# Nanobody substitutions at a PadR interface

The target is Transcription regulator PadR N-terminal domain-containing protein.

Target sequence: MSEYSLKERVQMLTSSLVYGGPMTFEQIKKLDWLKNTSEYGILFYLREAERYEWIKTKCFKGDKPNIYSATAKGRKMADARD

Starting nanobody binder, numbered sequentially along the chain: ELQLVESGGGLVQAGGSLTVSCAASGDTSSIRLWGWSRQAPGKERELVADISDSGKTNYADTVKGRFTISRDNAKNTLYLQMNSLKPEDTAMYYCAALTKSYRGNATFHWGQGTQVTVSG

Folding the sequences together gives this model.
Amino acid sequence: MSEYSLKERVQMLTSSLVYGGPMTFEQIKKLDWLKNTSEYGILFYLREAERYEWIKTKCFKGDKPNIYSATAKGRKMADARD
Amino acid sequence: ELQLVESGGGLVQAGGSLTVSCAASGDTSSIRLWGWSRQAPGKERELVADISDSGKTNYADTVKGRFTISRDNAKNTLYLQMNSLKPEDTAMYYCAALTKSYRGNATFHWGQGTQVTVSG
Repeated sequence: MSEYSLKERVQMLTSSLVYGGPMTFEQIKKLDWLKNTSEYGILFYLREAERYEWIKTKCFKGDKPNIYSATAKGRKMADARD
Repeated sequence: ELQLVESGGGLVQAGGSLTVSCAASGDTSSIRLWGWSRQAPGKERELVADISDSGKTNYADTVKGRFTISRDNAKNTLYLQMNSLKPEDTAMYYCAALTKSYRGNATFHWGQGTQVTVSG
């Protein structure tokens, strides 16, 4: 029995971006620990990470997908946990 | 300008049932994903259940088998049928919808919440 809280999952997502670099939503969906998480859930985690200011979203004109990346604050959070 | 209003919360005894609703108004045709989360005082928010525009559902392990999410597109309403309620289900229940975005971004729209209190 191992349950991660919503905040812990948001921290895990942020750490994935710290160590894996910037990603699109489609790349985030392919992370092994997210394989059983709904699209709604993943987008919820991304919104929460933005609210904590642990990640930022780079938007583009046209159909180019957004890119999510860790902020300095998110990198600090990830380092403190390791 | 999508607006969401939750209703149907109240006081119910443990073991009982309750349905909460989320009525959407405004630009409702763009809702792709729709779901419920909840938060009890002093606790972290928890995802509860979600449903897509194709009807695909997902549930948190803590509610699986007891809660059923559904949407009625004719009434632009999301439902959460809660059975076998436990005191641990006591929380403010929030509805949220994600709409299509021109740039592939999802935009969350939120309701104000409806209180469910399970006694006993």

All structures and outcomes here are computed predictions, and none has been confirmed by experiment.

## Trial 1: D50->Y and F108->W

In the binder, CDR2 residue D50 hydrogen-bonds to target S38 and rests against Y40. CDR3 residue F108 lies across Y40, L43, F44 and R47 of a target helix. What happens when both are enlarged?

Result: Predicted affinity decreases sharply from the starting design, which remains the reference. No reliable pose emerges. Crowding near target Y40 is plausible for either substitution.

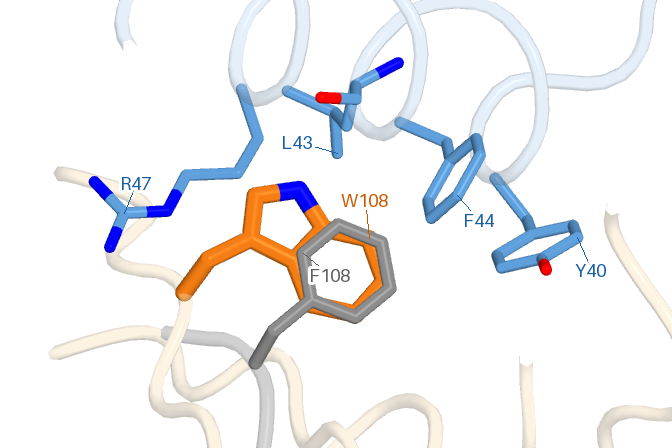
F108->W beside target Y40, L43, F44 and R47, with the old side chain gray, the new one orange and target residues blue. These views use one predicted model apiece and draw its polar contacts as dashes; the discussion ignores those that don't recur across predictions.

## Trial 2: G35->A and A96->V

Binder G35 in CDR1 and A96 in CDR3 only graze target Y40. How do slightly larger nonpolar side chains fare?

Result: The variant is far less likely to bind, by the model, and its placement is uncertain. One or both small residues may be leaving room for the target's ring.

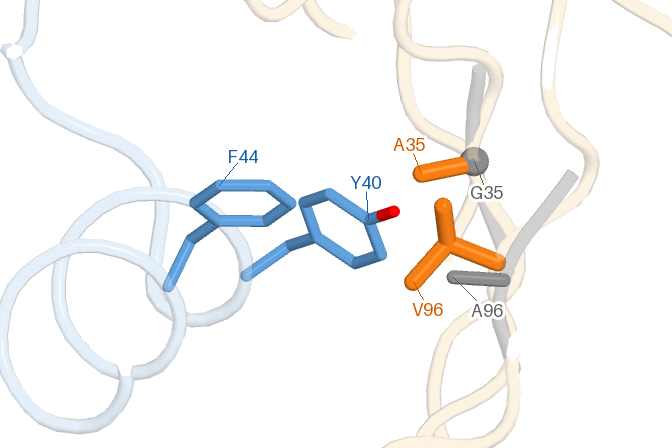
G35->A and A96->V, overlaid on the reference pose, with target Y40 and F44.

## Trial 3: A96->I and Y102->R

In CDR3, A96 skims target Y40, while Y102 brushes target G62 and D63. What follows from branched bulk at 96 and a positive charge at 102?

Result: The pair is predicted to diminish binding greatly. There is no dependable pose to inspect, but enlargement at 96 is a suspect shared with trial 2.

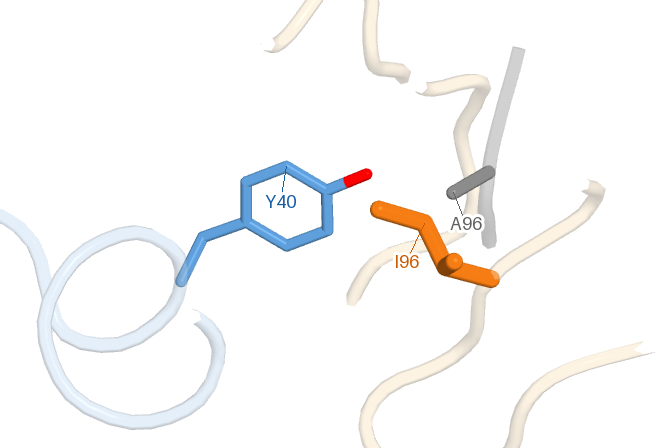
A96->I beside target Y40.

## Trial 4: L98->Q and Y102->A

CDR3 residue L98 sits against target Y40 and L43, whereas binder Y102 scarcely reaches target G62 and D63. What if the first turns polar and the second loses its ring?

Result: Predicted affinity decreases. Q98 keeps target L43 but loses Y40, and A102 makes no lasting contact. In the framework, L47 picks up target Y45, and D61 leaves the like-charged target E3. Poorer hydrophobic cover of the helix may outweigh those gains, though neither substitution is tested alone.

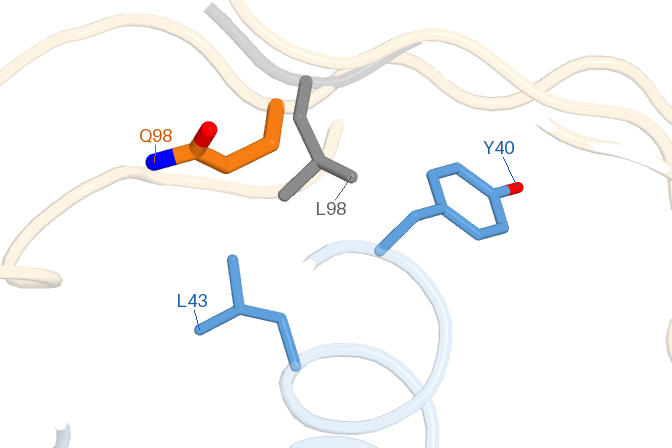
L98->Q with target Y40 and L43.

## Trial 5: L33->D and G35->L

In CDR1, L33 leans on target E39 and Y40, and G35 just reaches that tyrosine. How does an acid at 33 combine with leucine at 35?

Result: Predicted affinity decreases steeply, leaving no credible bound arrangement. Leucine may not fit where glycine sat, but this pair cannot assign the blame.

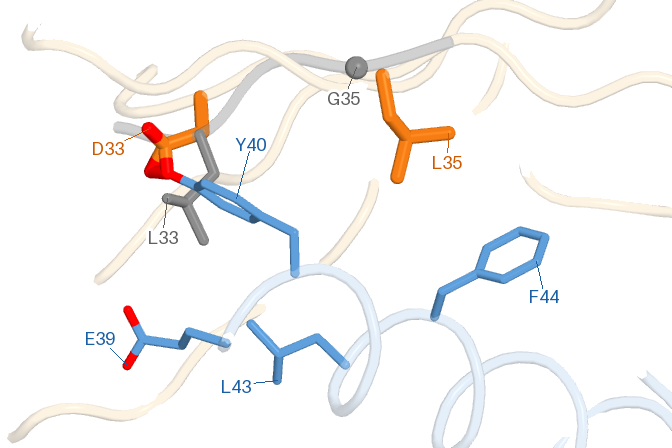
L33->D and G35->L near target E39, Y40, L43 and F44.

## Trial 6: W34->M and N58->T

CDR1 residue W34 has marginal contact with target Y40, and CDR2 residue N58 rests on target loop residue S38. What do a flexible methionine and a compact threonine change?

Result: They are predicted to boost binding, and both enter the new reference. M34 and T58 touch the same residues as their predecessors, so the contacts do not explain the gain.

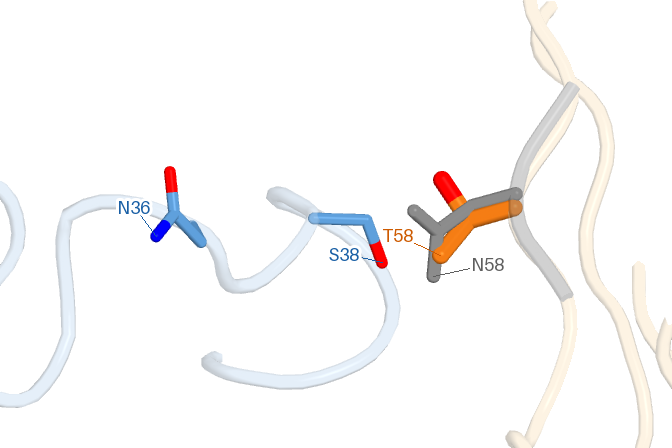
N58->T beside target N36 and S38.

## Trial 7: L33->D and R103->S

Binder L33 contacts target E39 and Y40, while R103 in CDR3 lies against target loop residue D63. What comes of adding a negative charge and removing a positive one?

Result: Predicted affinity is about unchanged, and the reference stays. D33 keeps target Y40 but sits near the like charge of E39. S103 still meets target D63, suggesting that arginine's charge is dispensable.

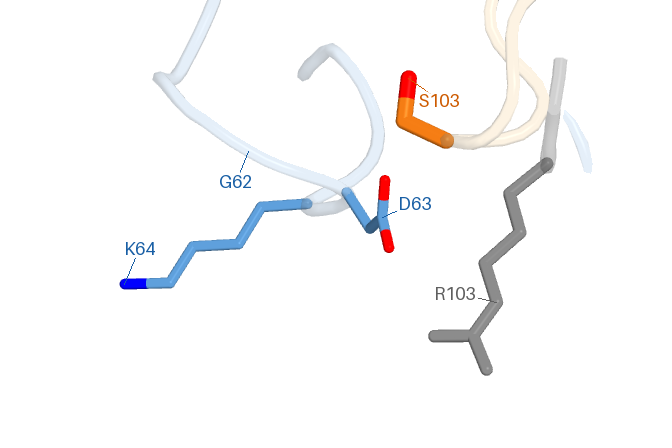
R103->S with target G62, D63 and K64, the reference binder overlaid on the new pose.

## Trial 8: G35->H and A106->V

Binder G35 grazes target Y40, and A106 in CDR3 sits against target L43. How does the interface respond to a ring at 35 and branching at 106?

Result: Binding becomes much less likely, by the model, with no trustworthy pose. Histidine may intrude on the space around target Y40, consistent with the earlier substitutions of this glycine.

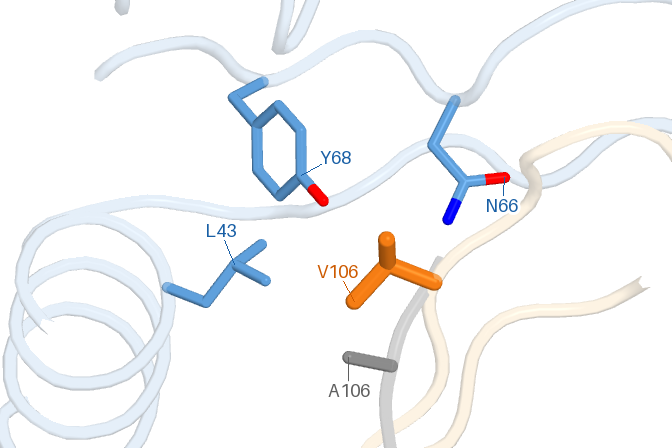
A106->V near target L43, N66 and Y68.

## Trial 9: S101->A and N105->R

In CDR3, S101 lightly touches target E39, and N105 hydrogen-bonds to target loop residue N66. What if the hydroxyl goes and the amide becomes a long cation?

Result: Predicted binding holds roughly level, so neither substitution is kept. A101 has no steady partner, and R105 only brushes target N66. Framework S37 and W110 lose target F44 and R47, respectively. The hydrogen bond appears nonessential here.

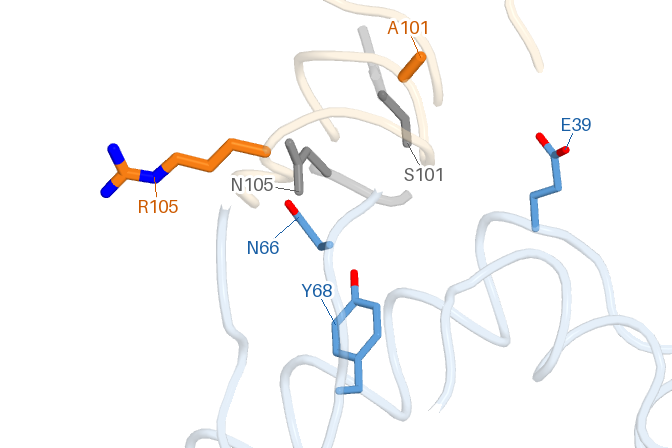
N105->R and S101->A with target E39, N66 and Y68.

## Trial 10: G35->Y and F108->M

Binder G35 skims target Y40, while binder F108 spans target Y40, L43, F44 and R47. What happens when 35 gains an aromatic ring and 108 loses one?

Result: Predicted affinity decreases greatly, and the binder's position is unresolved. Tyrosine could cause crowding, and methionine may cover the helix less well than a flat ring.

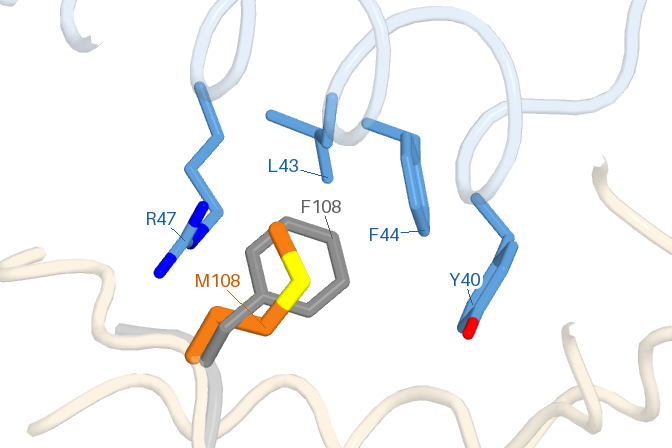
F108->M, overlaid on the reference pose, with target Y40, L43, F44 and R47.

## Trial 11: D50->I and R103->Y

Binder D50 hydrogen-bonds to target S38 and touches Y40, while binder R103 meets target D63. How do bulky, uncharged replacements fare?

Result: They are predicted to diminish binding severely. With no reliable complex, the cause is unclear, although isoleucine's branching or tyrosine's ring may fit poorly.

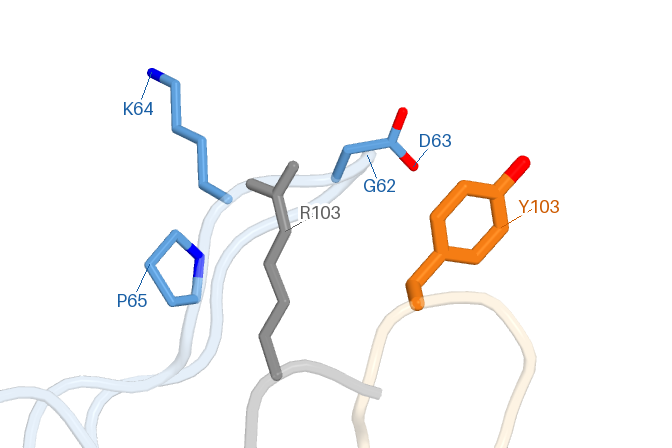
R103->Y beside target G62, D63, K64 and P65.

## Trial 12: L33->P and F108->V

Binder L33 rests on target E39 and Y40, and binder F108 covers target Y40, L43, F44 and R47. What do a rigid proline and a shorter valine do?

Result: The model makes binding far less likely. P33 merely grazes target Y40, and V108 hardly reaches target L43. Binder R32 loses its salt bridge to target E39, and T58 leaves target S38. Binder A96 settles against target Y40 and N105 bonds to the target's N66 backbone, but these apparently cannot offset the lost helix coverage.

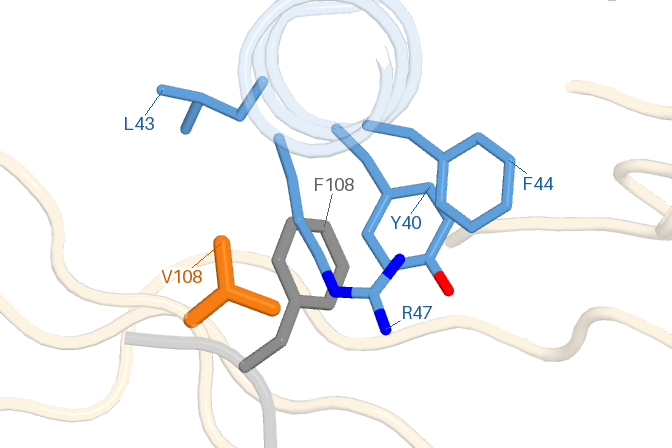
F108->V with target Y40, L43, F44 and R47.

## Trial 13: L33->D and R103->A

Binder L33 still lies against target E39 and Y40, and binder R103 against target D63. How does aspartate at 33 behave when paired with alanine at 103?

Result: Predicted affinity increases, and this variant becomes the reference. The pose shifts. D33 hydrogen-bonds to the backbone of target Y40 despite the nearby acid E39, and the binder's G35 backbone also bonds to that tyrosine. A103 retains target D63. Framework E44 gains a salt bridge to target R51 while approaching the like-charged E48. Binder T58, L98 and W110 release target S38, Y40 and R47, respectively.

Only position 103 differs from trial 7, so alanine is favored over serine in this setting, perhaps by helping the shifted pose settle. The separate contribution of D33 is unknown.

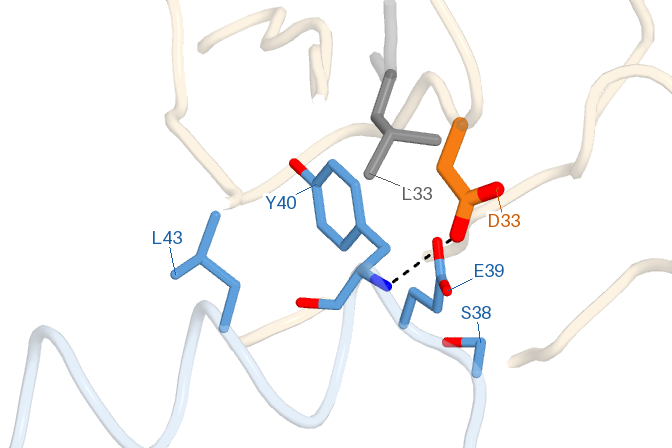
L33->D near target S38, E39, Y40 and L43.

## Trial 14: R32->N and A106->V

CDR1 residue R32 now only brushes target E39, while binder A106 nestles against target F25 and L43. What follows from a neutral amide at 32 and more bulk at 106?

Result: Predicted affinity stays much the same, and the reference is retained. Both replacements keep those contacts, though CDR3 residue K100 loses target F25. Valine seems tolerated, which points toward G35->H as the problem in trial 8.

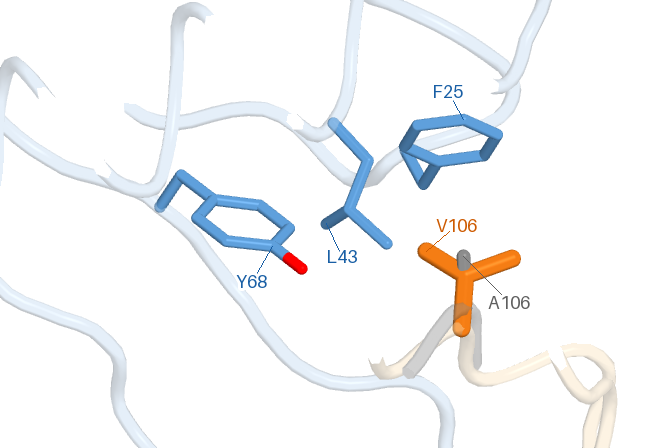
A106->V with target F25, L43 and Y68.

## Trial 15: R32->W and A96->I

Binder R32 has faint contact with target E39, and binder A96 now sits directly against target Y40. What if both become large hydrophobic residues?

Result: Predicted affinity decreases drastically, and no convincing pose forms. Isoleucine may crowd the tyrosine, although tryptophan could also contribute.

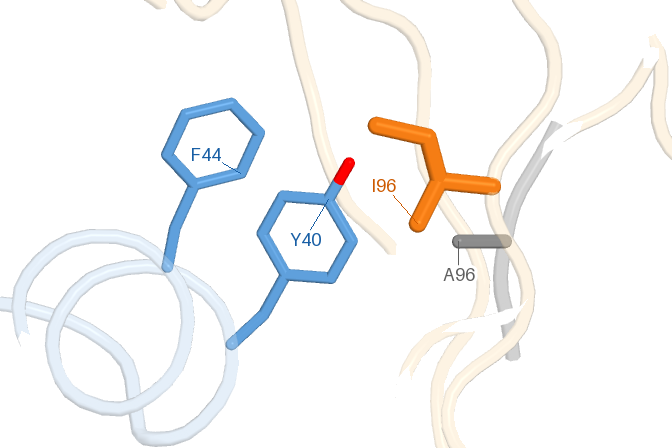
A96->I beside target Y40 and F44.

## Trial 16: A96->V and A106->Y

Binder A96 touches target Y40, and binder A106 touches target F25 and L43. How does enlarging both alanines affect the fit?

Result: The change is predicted to diminish binding strongly. V96 keeps target Y40, while Y106 holds target L43 but loses F25. Binder L98 and W110 regain target Y40 and R47, yet binder D33 and G35 lose their hydrogen bonds to the tyrosine. Added bulk may push CDR1 out of position.

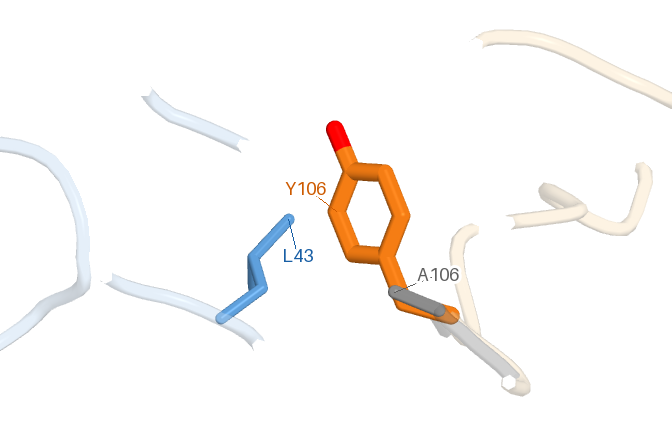
A106->Y with target L43, the reference binder overlaid on the new pose.

## Trial 17: G35->W and K100->N

The binder's G35 backbone hydrogen-bonds to target Y40. Binder K100 lies on target F25 and forms salt bridges with E26 and E39, near the like-charged K29. What do a large ring at 35 and a short, neutral residue at 100 bring?

Result: This variant is much less likely to bind, by the model. In a shifted pose, W35 meets target R47, and N100 only skims target C59. The salt bridges from 100 and the CDR1 hydrogen bonds to target Y40 disappear, and either loss could matter.

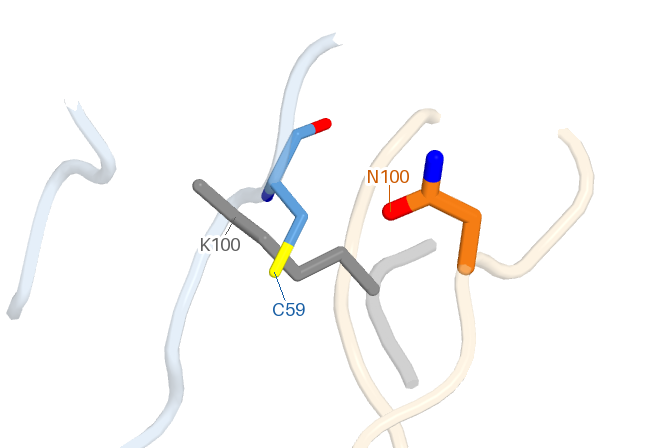
K100->N with target C59, the reference binder overlaid on the new pose.

## Trial 18: D50->S and Y102->G

Binder D50 hydrogen-bonds to target S38 and contacts Y40, while binder Y102 has no consistent partner. What happens when both shrink?

Result: Predicted affinity increases, and both substitutions are carried forward. S50 keeps target Y40 without the S38 bond. The G102 backbone hydrogen-bonds to target D63, A103 reaches target K64, and binder N105 bonds to that lysine's backbone. Glycine's flexibility may let CDR3 follow the target loop, though serine could share the credit.

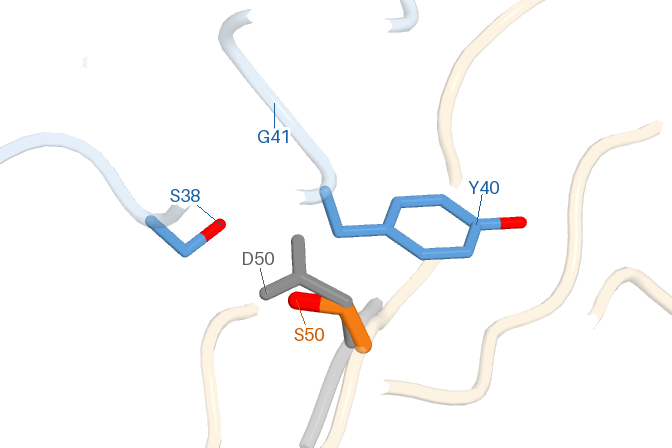
D50->S near target S38, Y40 and G41.

## The design with L33->D, W34->M, D50->S, N58->T, Y102->G and R103->A

The trial 18 variant ranks best overall, with a confidently modelled interface and far higher predicted affinity than the start.

Final sequence: ELQLVESGGGLVQAGGSLTVSCAASGDTSSIRDMGWSRQAPGKERELVASISDSGKTTYADTVKGRFTISRDNAKNTLYLQMNSLKPEDTAMYYCAALTKSGAGNATFHWGQGTQVTVSG

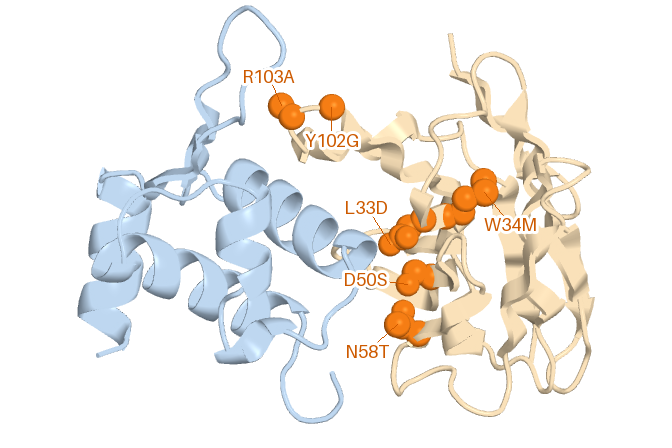
The whole final complex, with the target pale blue, the binder pale orange and side chains that differ from the start as orange spheres.

## What this target wants from a binder

The predictions favor hydrophobic cover for target Y40, L43 and F44, supplied by the binder's F108 ring with L47, L98 and W110. Around target Y40 they favor small binder residues: glycine at 35, alanine at 96 and serine at 50. Binder D33 and G35 add hydrogen bonds there.

At the edges, the favored design pairs binder K100 with target E26 and E39. Binder R32 also bridges to target E39 but appears replaceable. Small residues at binder 102 and 103 lie along the target loop from D63 to N66, and alanine or valine suits 106.

The predictions argue against enlarging binder 35 or 96, replacing F108, placing bulk at 50 or making 98 polar. Each warning rests on paired substitutions, with the most consistent evidence for leaving room around target Y40.